# Mutational analysis of a minibinder against ribosomal protein L22e

The target is eukaryotic ribosomal protein L22e.

Target sequence: MSKPAAKPATKAGAKPAAGKGGKNAPKHKFIIDYARPVSDQIFDTAAFEKFLHDHIKVDGKEGNLGDKVKIHKNDQRLTLTSQIPFSKRYLKYLTKKFLKKSTLRDFIRVVASSKDTYELRFFNLSTGDEEEE

Starting binder sequence: GDEDEEENEERKREIRRIIRKVKRYLRKSRRRLRRRIEARSDSEEDREEIRRLRKQIREYKRLLEIYRRELERLSQ

Co-folded model of the target and the binder:
Amino acid sequence: MSKPAAKPATKAGAKPAAGKGGKNAPKHKFIIDYARPVSDQIFDTAAFEKFLHDHIKVDGKEGNLGDKVKIHKNDQRLTLTSQIPFSKRYLKYLTKKFLKKSTLRDFIRVVASSKDTYELRFFNLSTGDEEEE
Amino acid sequence: GDEDEEENEERKREIRRIIRKVKRYLRKSRRRLRRRIEARSDSEEDREEIRRLRKQIREYKRLLEIYRRELERLSQ
Repeated sequence: MSKPAAKPATKAGAKPAAGKGGKNAPKHKFIIDYARPVSDQIFDTAAFEKFLHDHIKVDGKEGNLGDKVKIHKNDQRLTLTSQIPFSKRYLKYLTKKFLKKSTLRDFIRVVASSKDTYELRFFNLSTGDEEEE
Repeated sequence: GDEDEEENEERKREIRRIIRKVKRYLRKSRRRLRRRIEARSDSEEDREEIRRLRKQIREYKRLLEIYRRELERLSQ
């Protein structure tokens, strides 16, 4: 979750919760790092973005994110920000569901790589990971 | 040591299992693609399914290449 990196965040102290994190800063920020499967041409980022847009529920309804949930992607990662309660585990669930629908679930695992980030890794590969560790 | 070799052999067994699974999926997708082509249907639904199956087949071939390379690396 992104902390008060809000642009017009007030100083410490009072505030509209300071801005209570309203429109100035999202309350939650999560990342799906899919750089490896994309580089191997196995992961369709546009399809993933559309899947998340269509399946995230806001006020009990799917496909209607409004200003409450925003999704931005590039070829390396997808970033999701939310003004409403949104758990990292919910994002993991949806990501696994997409992988199942895409017939990739048996080959790609969803791994927490940091507090706000999941990484998509192939099962039983060590090449790039070897270098990082 | 012996523990490292056993761990390496376990990884190879797991990768071989994954390769077999990819091969099964690839065979299934190829059969379904062949049936759609042989049916000679012009419907948009069939054209979309053919595109989907071709995409799956490409992806499974890439998965095979990735895992065969890793298996070869572990066998050095």

No binder here was made or tested; all structures and binding effects are predicted.

## 1. Lys21Leu, Gln56Arg and Arg62Met

The interaction made by the Lys21Leu/Gln56Arg/Arg62Met variant is predicted to lose much strength against the running best, here the starting design. In that design, Lys21 on binder helix 1 rests against target Asp106 and Phe107. On helix 2, Gln56 grazes target Thr103, and Arg62 hydrogen-bonds to target Gln41 and lies against Ile42. The variant cannot be placed reliably, so lost polar contacts are only a possible cause.

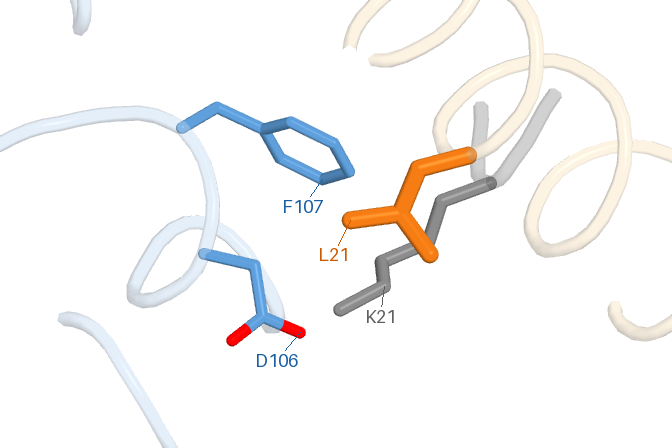
Lys21Leu near target Asp106 and Phe107, with the old side chain gray, the new one orange and target residues blue. Each close-up shows one of several predicted models, with close polar atoms joined by dashes; the description keeps to bonds found in a majority of the models.

## 2. Arg11Ala and Ile15Phe

Next to the running best, the Arg11Ala/Ile15Phe variant is predicted to bind far worse. On helix 1, alanine gives up the light contact of Arg11 with the target loop at Asn124 to Ser126. Ile15 brushes target Asn124, whereas Phe15 brushes Phe123. Such faint contacts do not explain so large a loss.

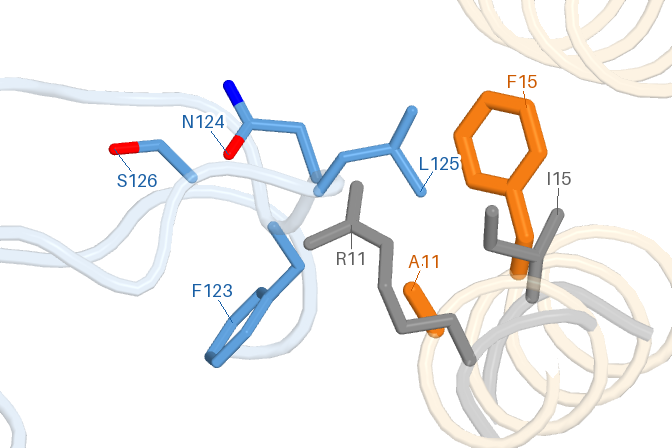
Arg11Ala and Ile15Phe beside target Phe123, Asn124, Leu125 and Ser126.

## 3. Glu3Leu and Ile66Leu

The binder bearing Glu3Leu and Ile66Leu is expected to engage the target more tightly than the running best does. Position 3 makes no lasting contact with either side chain. On helix 2, Leu66 keeps isoleucine's packing against target Asp40, Phe122 and Leu125 but leaves Ile42. Leucine's shape and greater helix propensity may suit this largely nonpolar patch, although neither mutation is isolated. Both are carried forward.

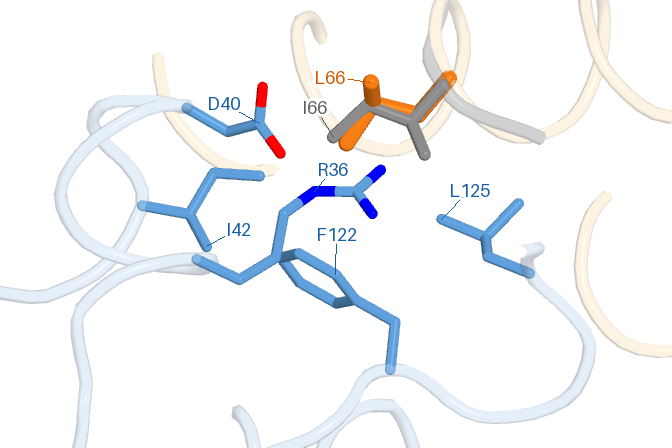
Ile66Leu among target Arg36, Asp40, Ile42, Phe122 and Leu125.

## 4. Leu66Ala and Glu70Phe

The Leu66Ala/Glu70Phe pair falls far below the running best in predicted binding. No dependable pose emerges. Alanine is probably too short to replace Leu66 against target Phe122 and Leu125, while phenylalanine puts a bulky ring where Glu70 lay against that same leucine. Either change could be responsible.

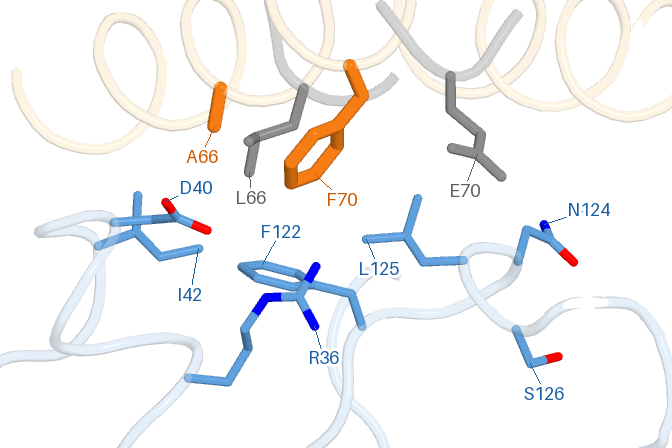
Leu66Ala and Glu70Phe with target residues including Asp40, Phe122 and Leu125.

## 5. Ile15Leu, Glu59Arg and Tyr67Leu

Combining Ile15Leu, Glu59Arg and Tyr67Leu gives a large loss of predicted affinity. In the running best, Ile15 only skims target Asn124, and Glu59 on helix 2 rests on target Ile42. Tyr67 packs against target Phe123 and Leu125 and hydrogen-bonds to the Phe123 backbone. Leucine cannot make that bond, which may matter, but the variant's placement is too uncertain to tell.

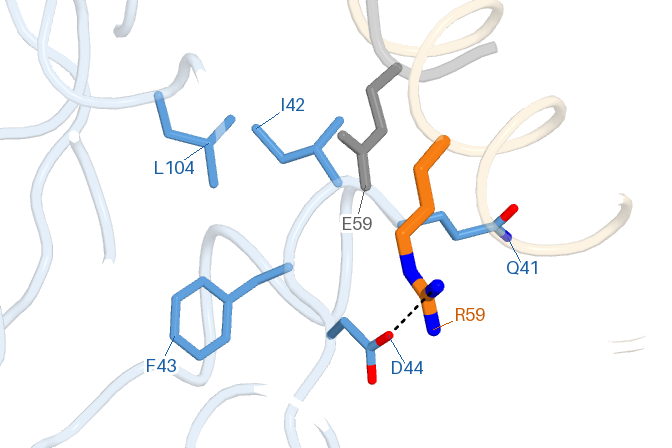
Glu59Arg near target Gln41, Ile42, Phe43, Asp44 and Leu104.

## 6. Asp2Pro, Arg11Lys and Val22Ala

The interaction made by the Asp2Pro/Arg11Lys/Val22Ala variant gains predicted strength over the running best. Position 2 stays clear of the target. Lys11 settles against target Asn124, which arginine only grazed, and Ala22 keeps valine's contact with target Phe107. The smaller, helix-favoring alanine may accommodate that ring more easily, though its share of the gain is unknown. All three mutations are kept.

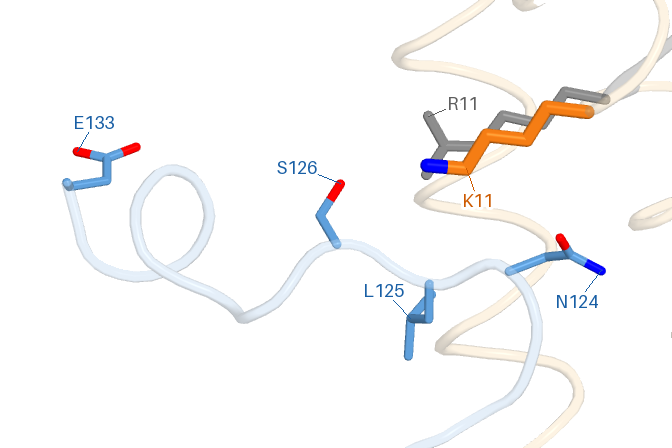
Arg11Lys with target Asn124, Leu125, Ser126 and Glu133.

## 7. Glu14Gln, Arg62Asn and Leu63Phe

Compared with the running best, the Glu14Gln/Arg62Asn/Leu63Phe variant binds much worse in the model. Gln14 on helix 1 retains glutamate's hydrogen bond to target Asn124. Asn62 stays against target Ile42 and adds hydrogen bonds to the backbone of Asp40 and Gln41. Leu63 sits among target Ile42, Phe107 and Phe122; Phe63 also reaches Leu104 and Ile108, and binder Tyr60 now touches target Phe107. The added contacts do not explain the loss, unless the larger ring crowds this hydrophobic pocket.

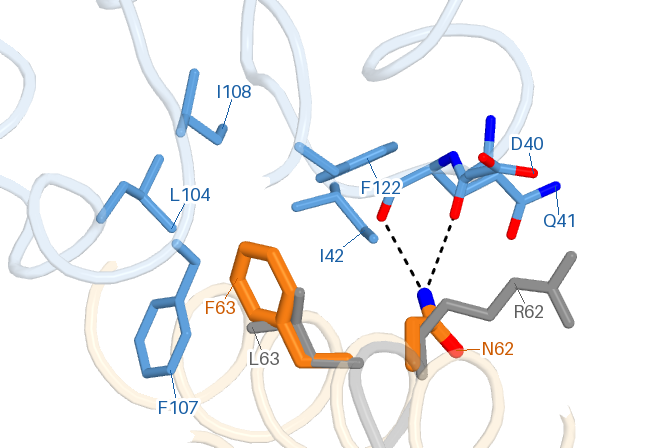
Leu63Phe and Arg62Asn with target residues including Gln41, Ile42, Phe107 and Phe122.

## 8. Glu14Gln and Leu66Lys

The binder bearing Glu14Gln and Leu66Lys is predicted to engage the target far less tightly than the running best does. Its binding mode is unresolved. Glutamine can still hydrogen-bond to target Asn124, as step 7 shows. Lys66 is the likelier problem because it brings a charge to the nonpolar surface of target Phe122 and Leu125, although Gln14 is not cleared.

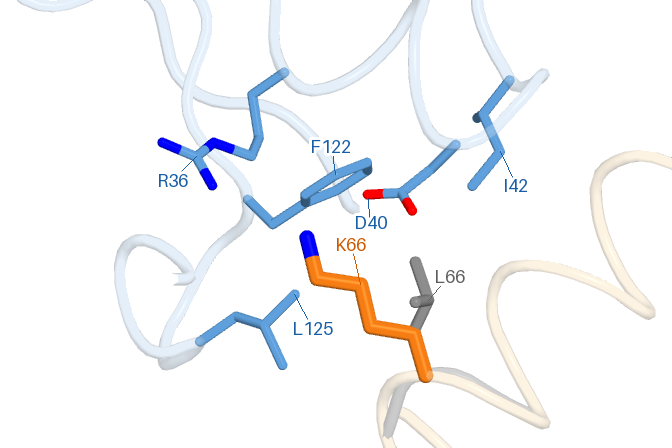
Leu66Lys, with the variant overlaid on the earlier design's pose, near target Asp40, Phe122 and Leu125.

## 9. Arg62Lys, Leu63Glu and Glu70Leu

The set Arg62Lys, Leu63Glu and Glu70Leu greatly underperforms the running best in computed binding. The model finds no convincing arrangement. Arg62 previously lay against target Ile42. Glu70 rested on target Leu125 and hydrogen-bonded to Ser126, so leucine forfeits that bond while removing a like charge near target Glu131. Placing Glu63 in the hydrophobic pocket is plausibly the costliest change, since burying a carboxylate strips it of water.

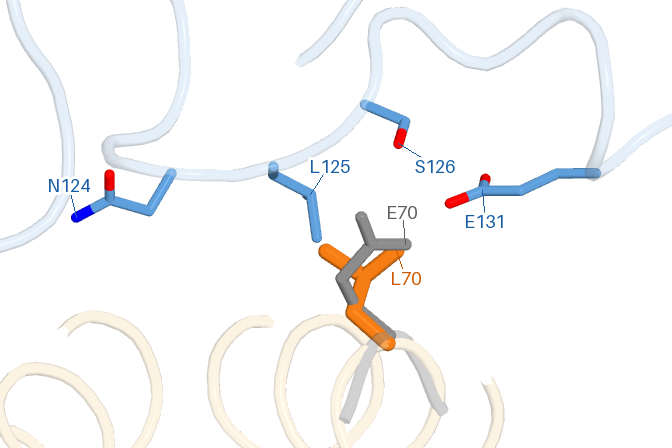
Glu70Leu, with the variant overlaid on the earlier design's pose, near target Leu125, Ser126 and Glu131.

## 10. Lys11Arg and Glu45Lys

Lys11Arg with Glu45Lys leaves predicted affinity about level. Arg11 trades lysine's packing on target Asn124 for glancing contact along the loop, and position 45 on helix 2 stays off the interface. This suggests that Lys11 was not the main source of the gain in step 6. The running best is unchanged.

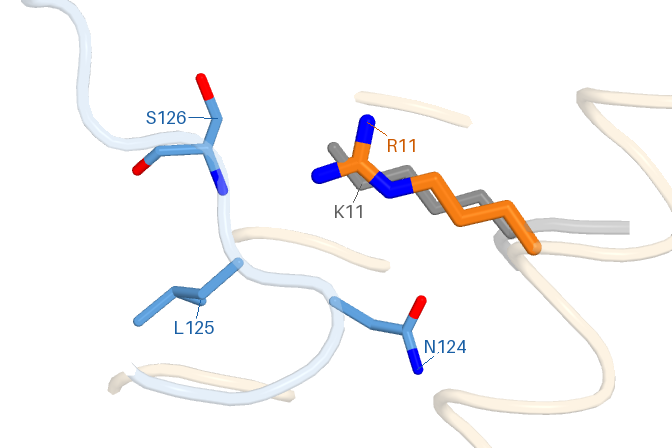
Lys11Arg beside target Asn124, Leu125 and Ser126.

## 11. Ile18His and Ile37Leu

The interaction made by the Ile18His/Ile37Leu variant is expected to roughly keep the strength of the running best. On helix 1, His18 preserves isoleucine's packing against target Phe107, Phe123 and Asn124 and adds hydrogen bonds to Asn124 and the Asp106 backbone. Binder Tyr67 also gains contact with target Phe107, while position 37 remains outside the interface. The new bonds may only repay the cost of burying a polar ring. Neither mutation is kept.

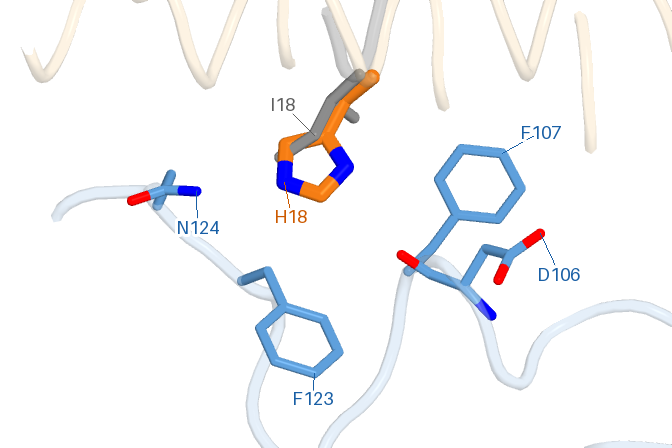
Ile18His among target Asp106, Phe107, Phe123 and Asn124.

## 12. Ile15Thr and Tyr60His

Next to the running best, the Ile15Thr/Tyr60His variant is predicted to bind better. Thr15 turns a marginal contact with target Asn124 into a hydrogen bond; the binder's Lys11 backbone also bonds to that asparagine, while its Glu14 stops doing so. On helix 2, Tyr60 hydrogen-bonded to target Thr103, whereas His60 bonds to that residue's backbone and packs against Phe107. Binder Tyr25 gains contact with target Thr103. Compact polar side chains appear to suit these loops, though the two effects cannot be separated. Both mutations are carried forward.

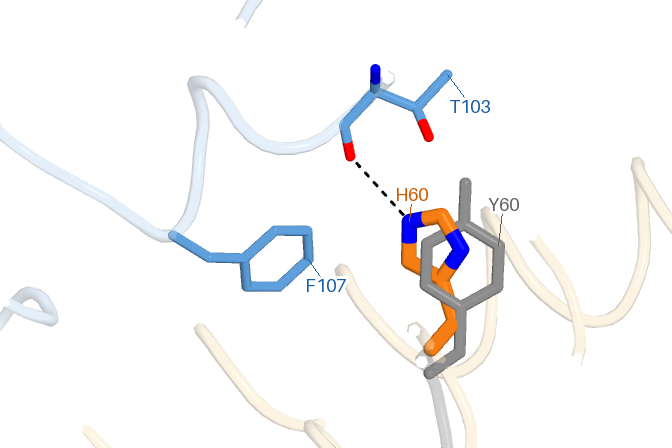
Tyr60His next to target Thr103 and Phe107.

## 13. Leu63Val and Leu66Met

The binder bearing Leu63Val and Leu66Met is modelled to engage the target about as tightly as the running best does. Val63 keeps target Ile42 and Phe107 but no longer reaches Phe122. Met66 retains target Phe122 and Leu125 and extends to Ile42, and binder His60 gains a further hydrogen bond to target Thr103. The longer methionine may compensate for the shorter valine. The pair is not adopted.

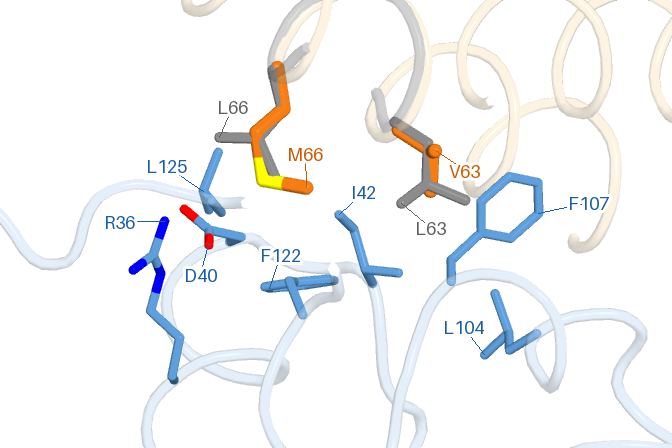
Leu66Met and Leu63Val with target residues including Ile42, Phe107, Phe122 and Leu125.

## 14. Lys21Met, Glu70Val and Arg73Ser

The set Lys21Met, Glu70Val and Arg73Ser falls far short of the running best in predicted binding. Met21 keeps target Phe107 but loses Asp106, whose charge complements lysine. Val70 leaves target Leu125, and Ser73 on helix 2 gives up arginine's faint contact with target Ser126 and Thr127. The pose shifts, and binder Lys11 and Tyr67 stop packing on target Asn124 and Leu125, respectively. Both helices thus seem to loosen their hold on this loop.

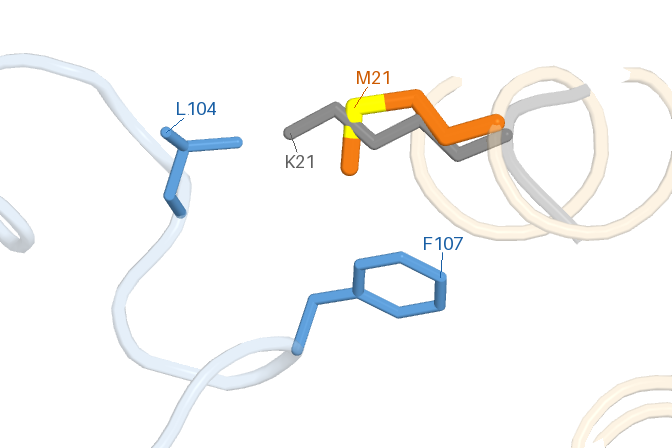
Lys21Met, with the old binder overlaid on the new pose, near target Leu104 and Phe107.

## 15. Tyr25Arg, Leu63Phe and Leu66Val

Tyr25Arg, Leu63Phe and Leu66Val together bring a steep drop in predicted affinity. On helix 1, Tyr25 packs against target Thr103, Asp106 and Phe107 and hydrogen-bonds to the aspartate; Arg25 offers only a salt bridge to it. Phe63 again extends to target Leu104 and Ile108, Val66 loses target Phe122, and binder Lys11 stops packing on target Asn124. Lost packing and a crowded pocket could both contribute.

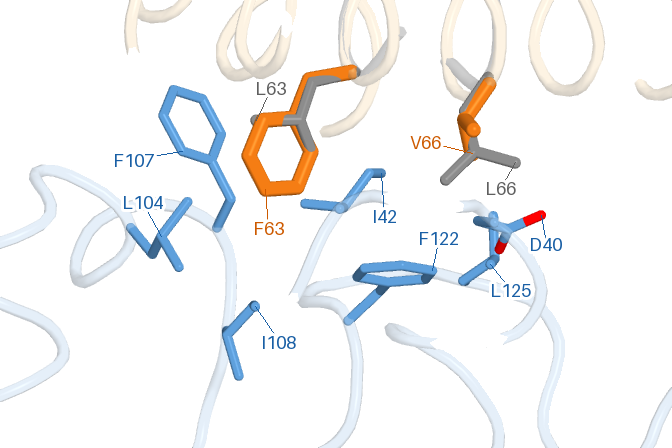
Leu63Phe and Leu66Val with target residues including Leu104, Ile108, Phe122 and Leu125.

## 16. Ala22Val, Gln56Trp and Glu70Phe

The interaction made by the Ala22Val/Gln56Trp/Glu70Phe variant loses predicted strength against the running best. Val22, like alanine, touches target Phe107. Trp56 adds target Ser102 to glutamine's contact with Thr103, and Phe70 adds target Thr127 to glutamate's contact with Leu125. No packing partner is lost, so the contacts leave the decline unexplained; large rings may be poorly matched to these polar edges.

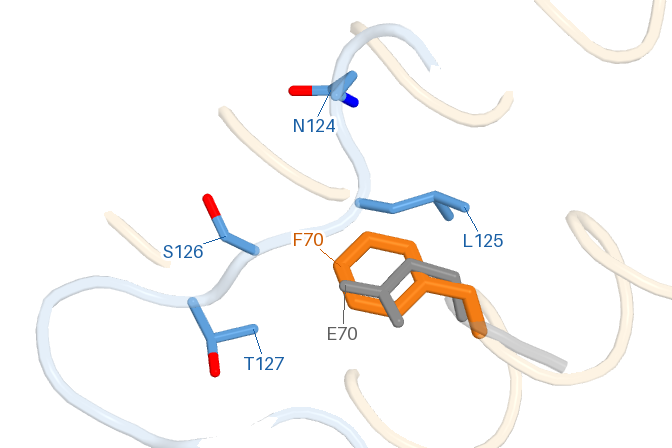
Glu70Phe beside target Asn124, Leu125, Ser126 and Thr127.

## 17. Lys11Gln and Arg62Ala

Relative to the running best, the Lys11Gln/Arg62Ala variant is predicted to bind about equally well. Gln11 keeps the backbone hydrogen bond to target Asn124, and a side-chain bond to that residue replaces lysine's packing there and its bond to target Ser126. Ala62 loses arginine's hydrogen bond to target Gln41 but still touches Ile42. Arg62 therefore appears dispensable, which points toward the accompanying mutations in steps 1, 7 and 9. The running best stands.

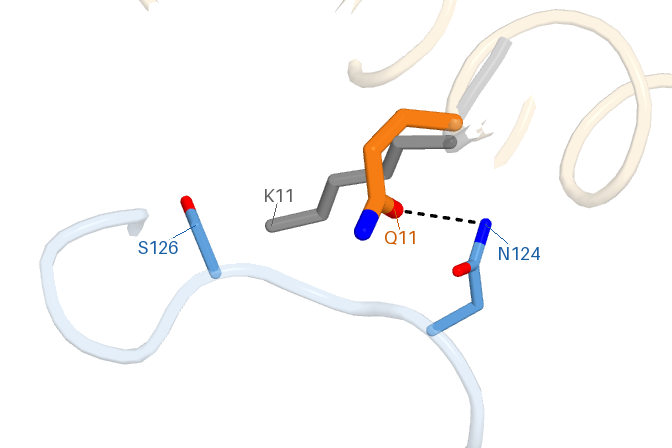
Lys11Gln with target Asn124 and Ser126.

## 18. Lys11Ser and Ile18Leu

The binder bearing Lys11Ser and Ile18Leu is expected to engage the target roughly as tightly as the running best does. Ser11 hydrogen-bonds to target Asn124 through both backbone and side chain, giving up lysine's packing and its bond to target Ser126. Leu18 covers target Phe107 and Phe123 as isoleucine does. Both mutations seem to preserve the essential contacts, and neither is kept.

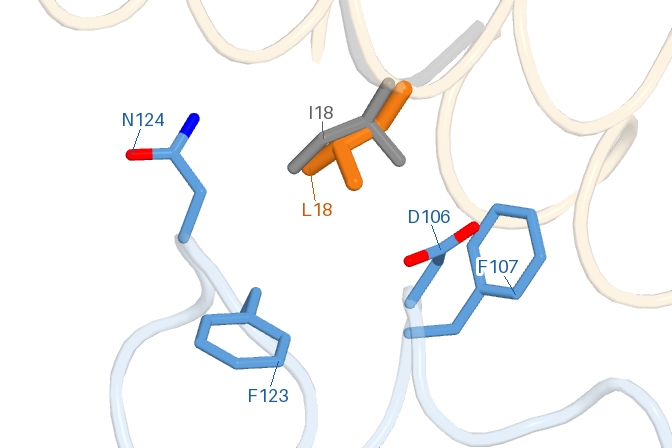
Ile18Leu among target Asp106, Phe107, Phe123 and Asn124.

## Final design and target preferences

The best design overall comes from step 12 and carries Asp2Pro, Glu3Leu, Arg11Lys, Ile15Thr, Val22Ala, Tyr60His and Ile66Leu. It is predicted to bind far better than the starting design, with a confidently modelled interface.

Final binder sequence: GPLDEEENEEKKRETRRIIRKAKRYLRKSRRRLRRRIEARSDSEEDREEIRRLRKQIREHKRLLELYRRELERLSQ

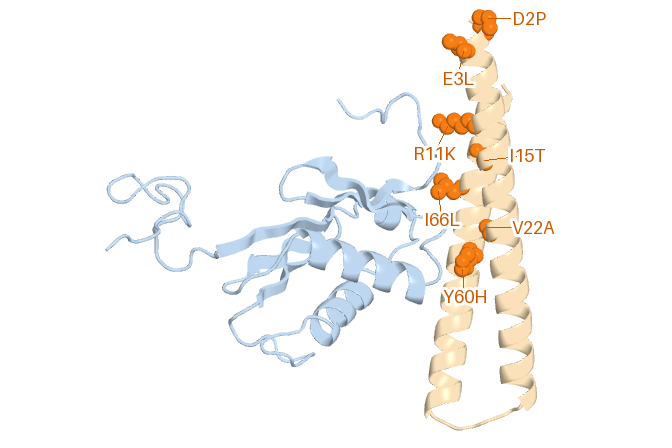
The final complex, with the target pale blue, the binder pale orange and side chains that differ from the start as orange spheres.

The predictions favor medium-sized aliphatic side chains over target Ile42, Phe107, Phe122 and Leu125. Leucine serves at binder positions 63 and 66, with Val63 and Met66 tolerated as a pair. Target Phe107 is also covered by a small Ala22 and by position 18, which accepts isoleucine, leucine or histidine.

Around this core, the favored binder residues can hydrogen-bond: Thr15 and a polar residue at position 11 for target Asn124, His60 for target Thr103, Tyr25 for target Asp106, and Tyr67 for the target Phe123 backbone. Binder Lys21 and Glu70 are best retained, since every variant replacing them loses predicted affinity. Lys55 forms a salt bridge with target Asp44 but was never varied, and position 62 tolerates alanine.

Because mutations came in groups, the cautions are inferences. The predictions disfavor charge at binder positions 63 and 66, phenylalanine at 63, short side chains at 66, and nonpolar replacements at the polar rim, whether or not they add contacts.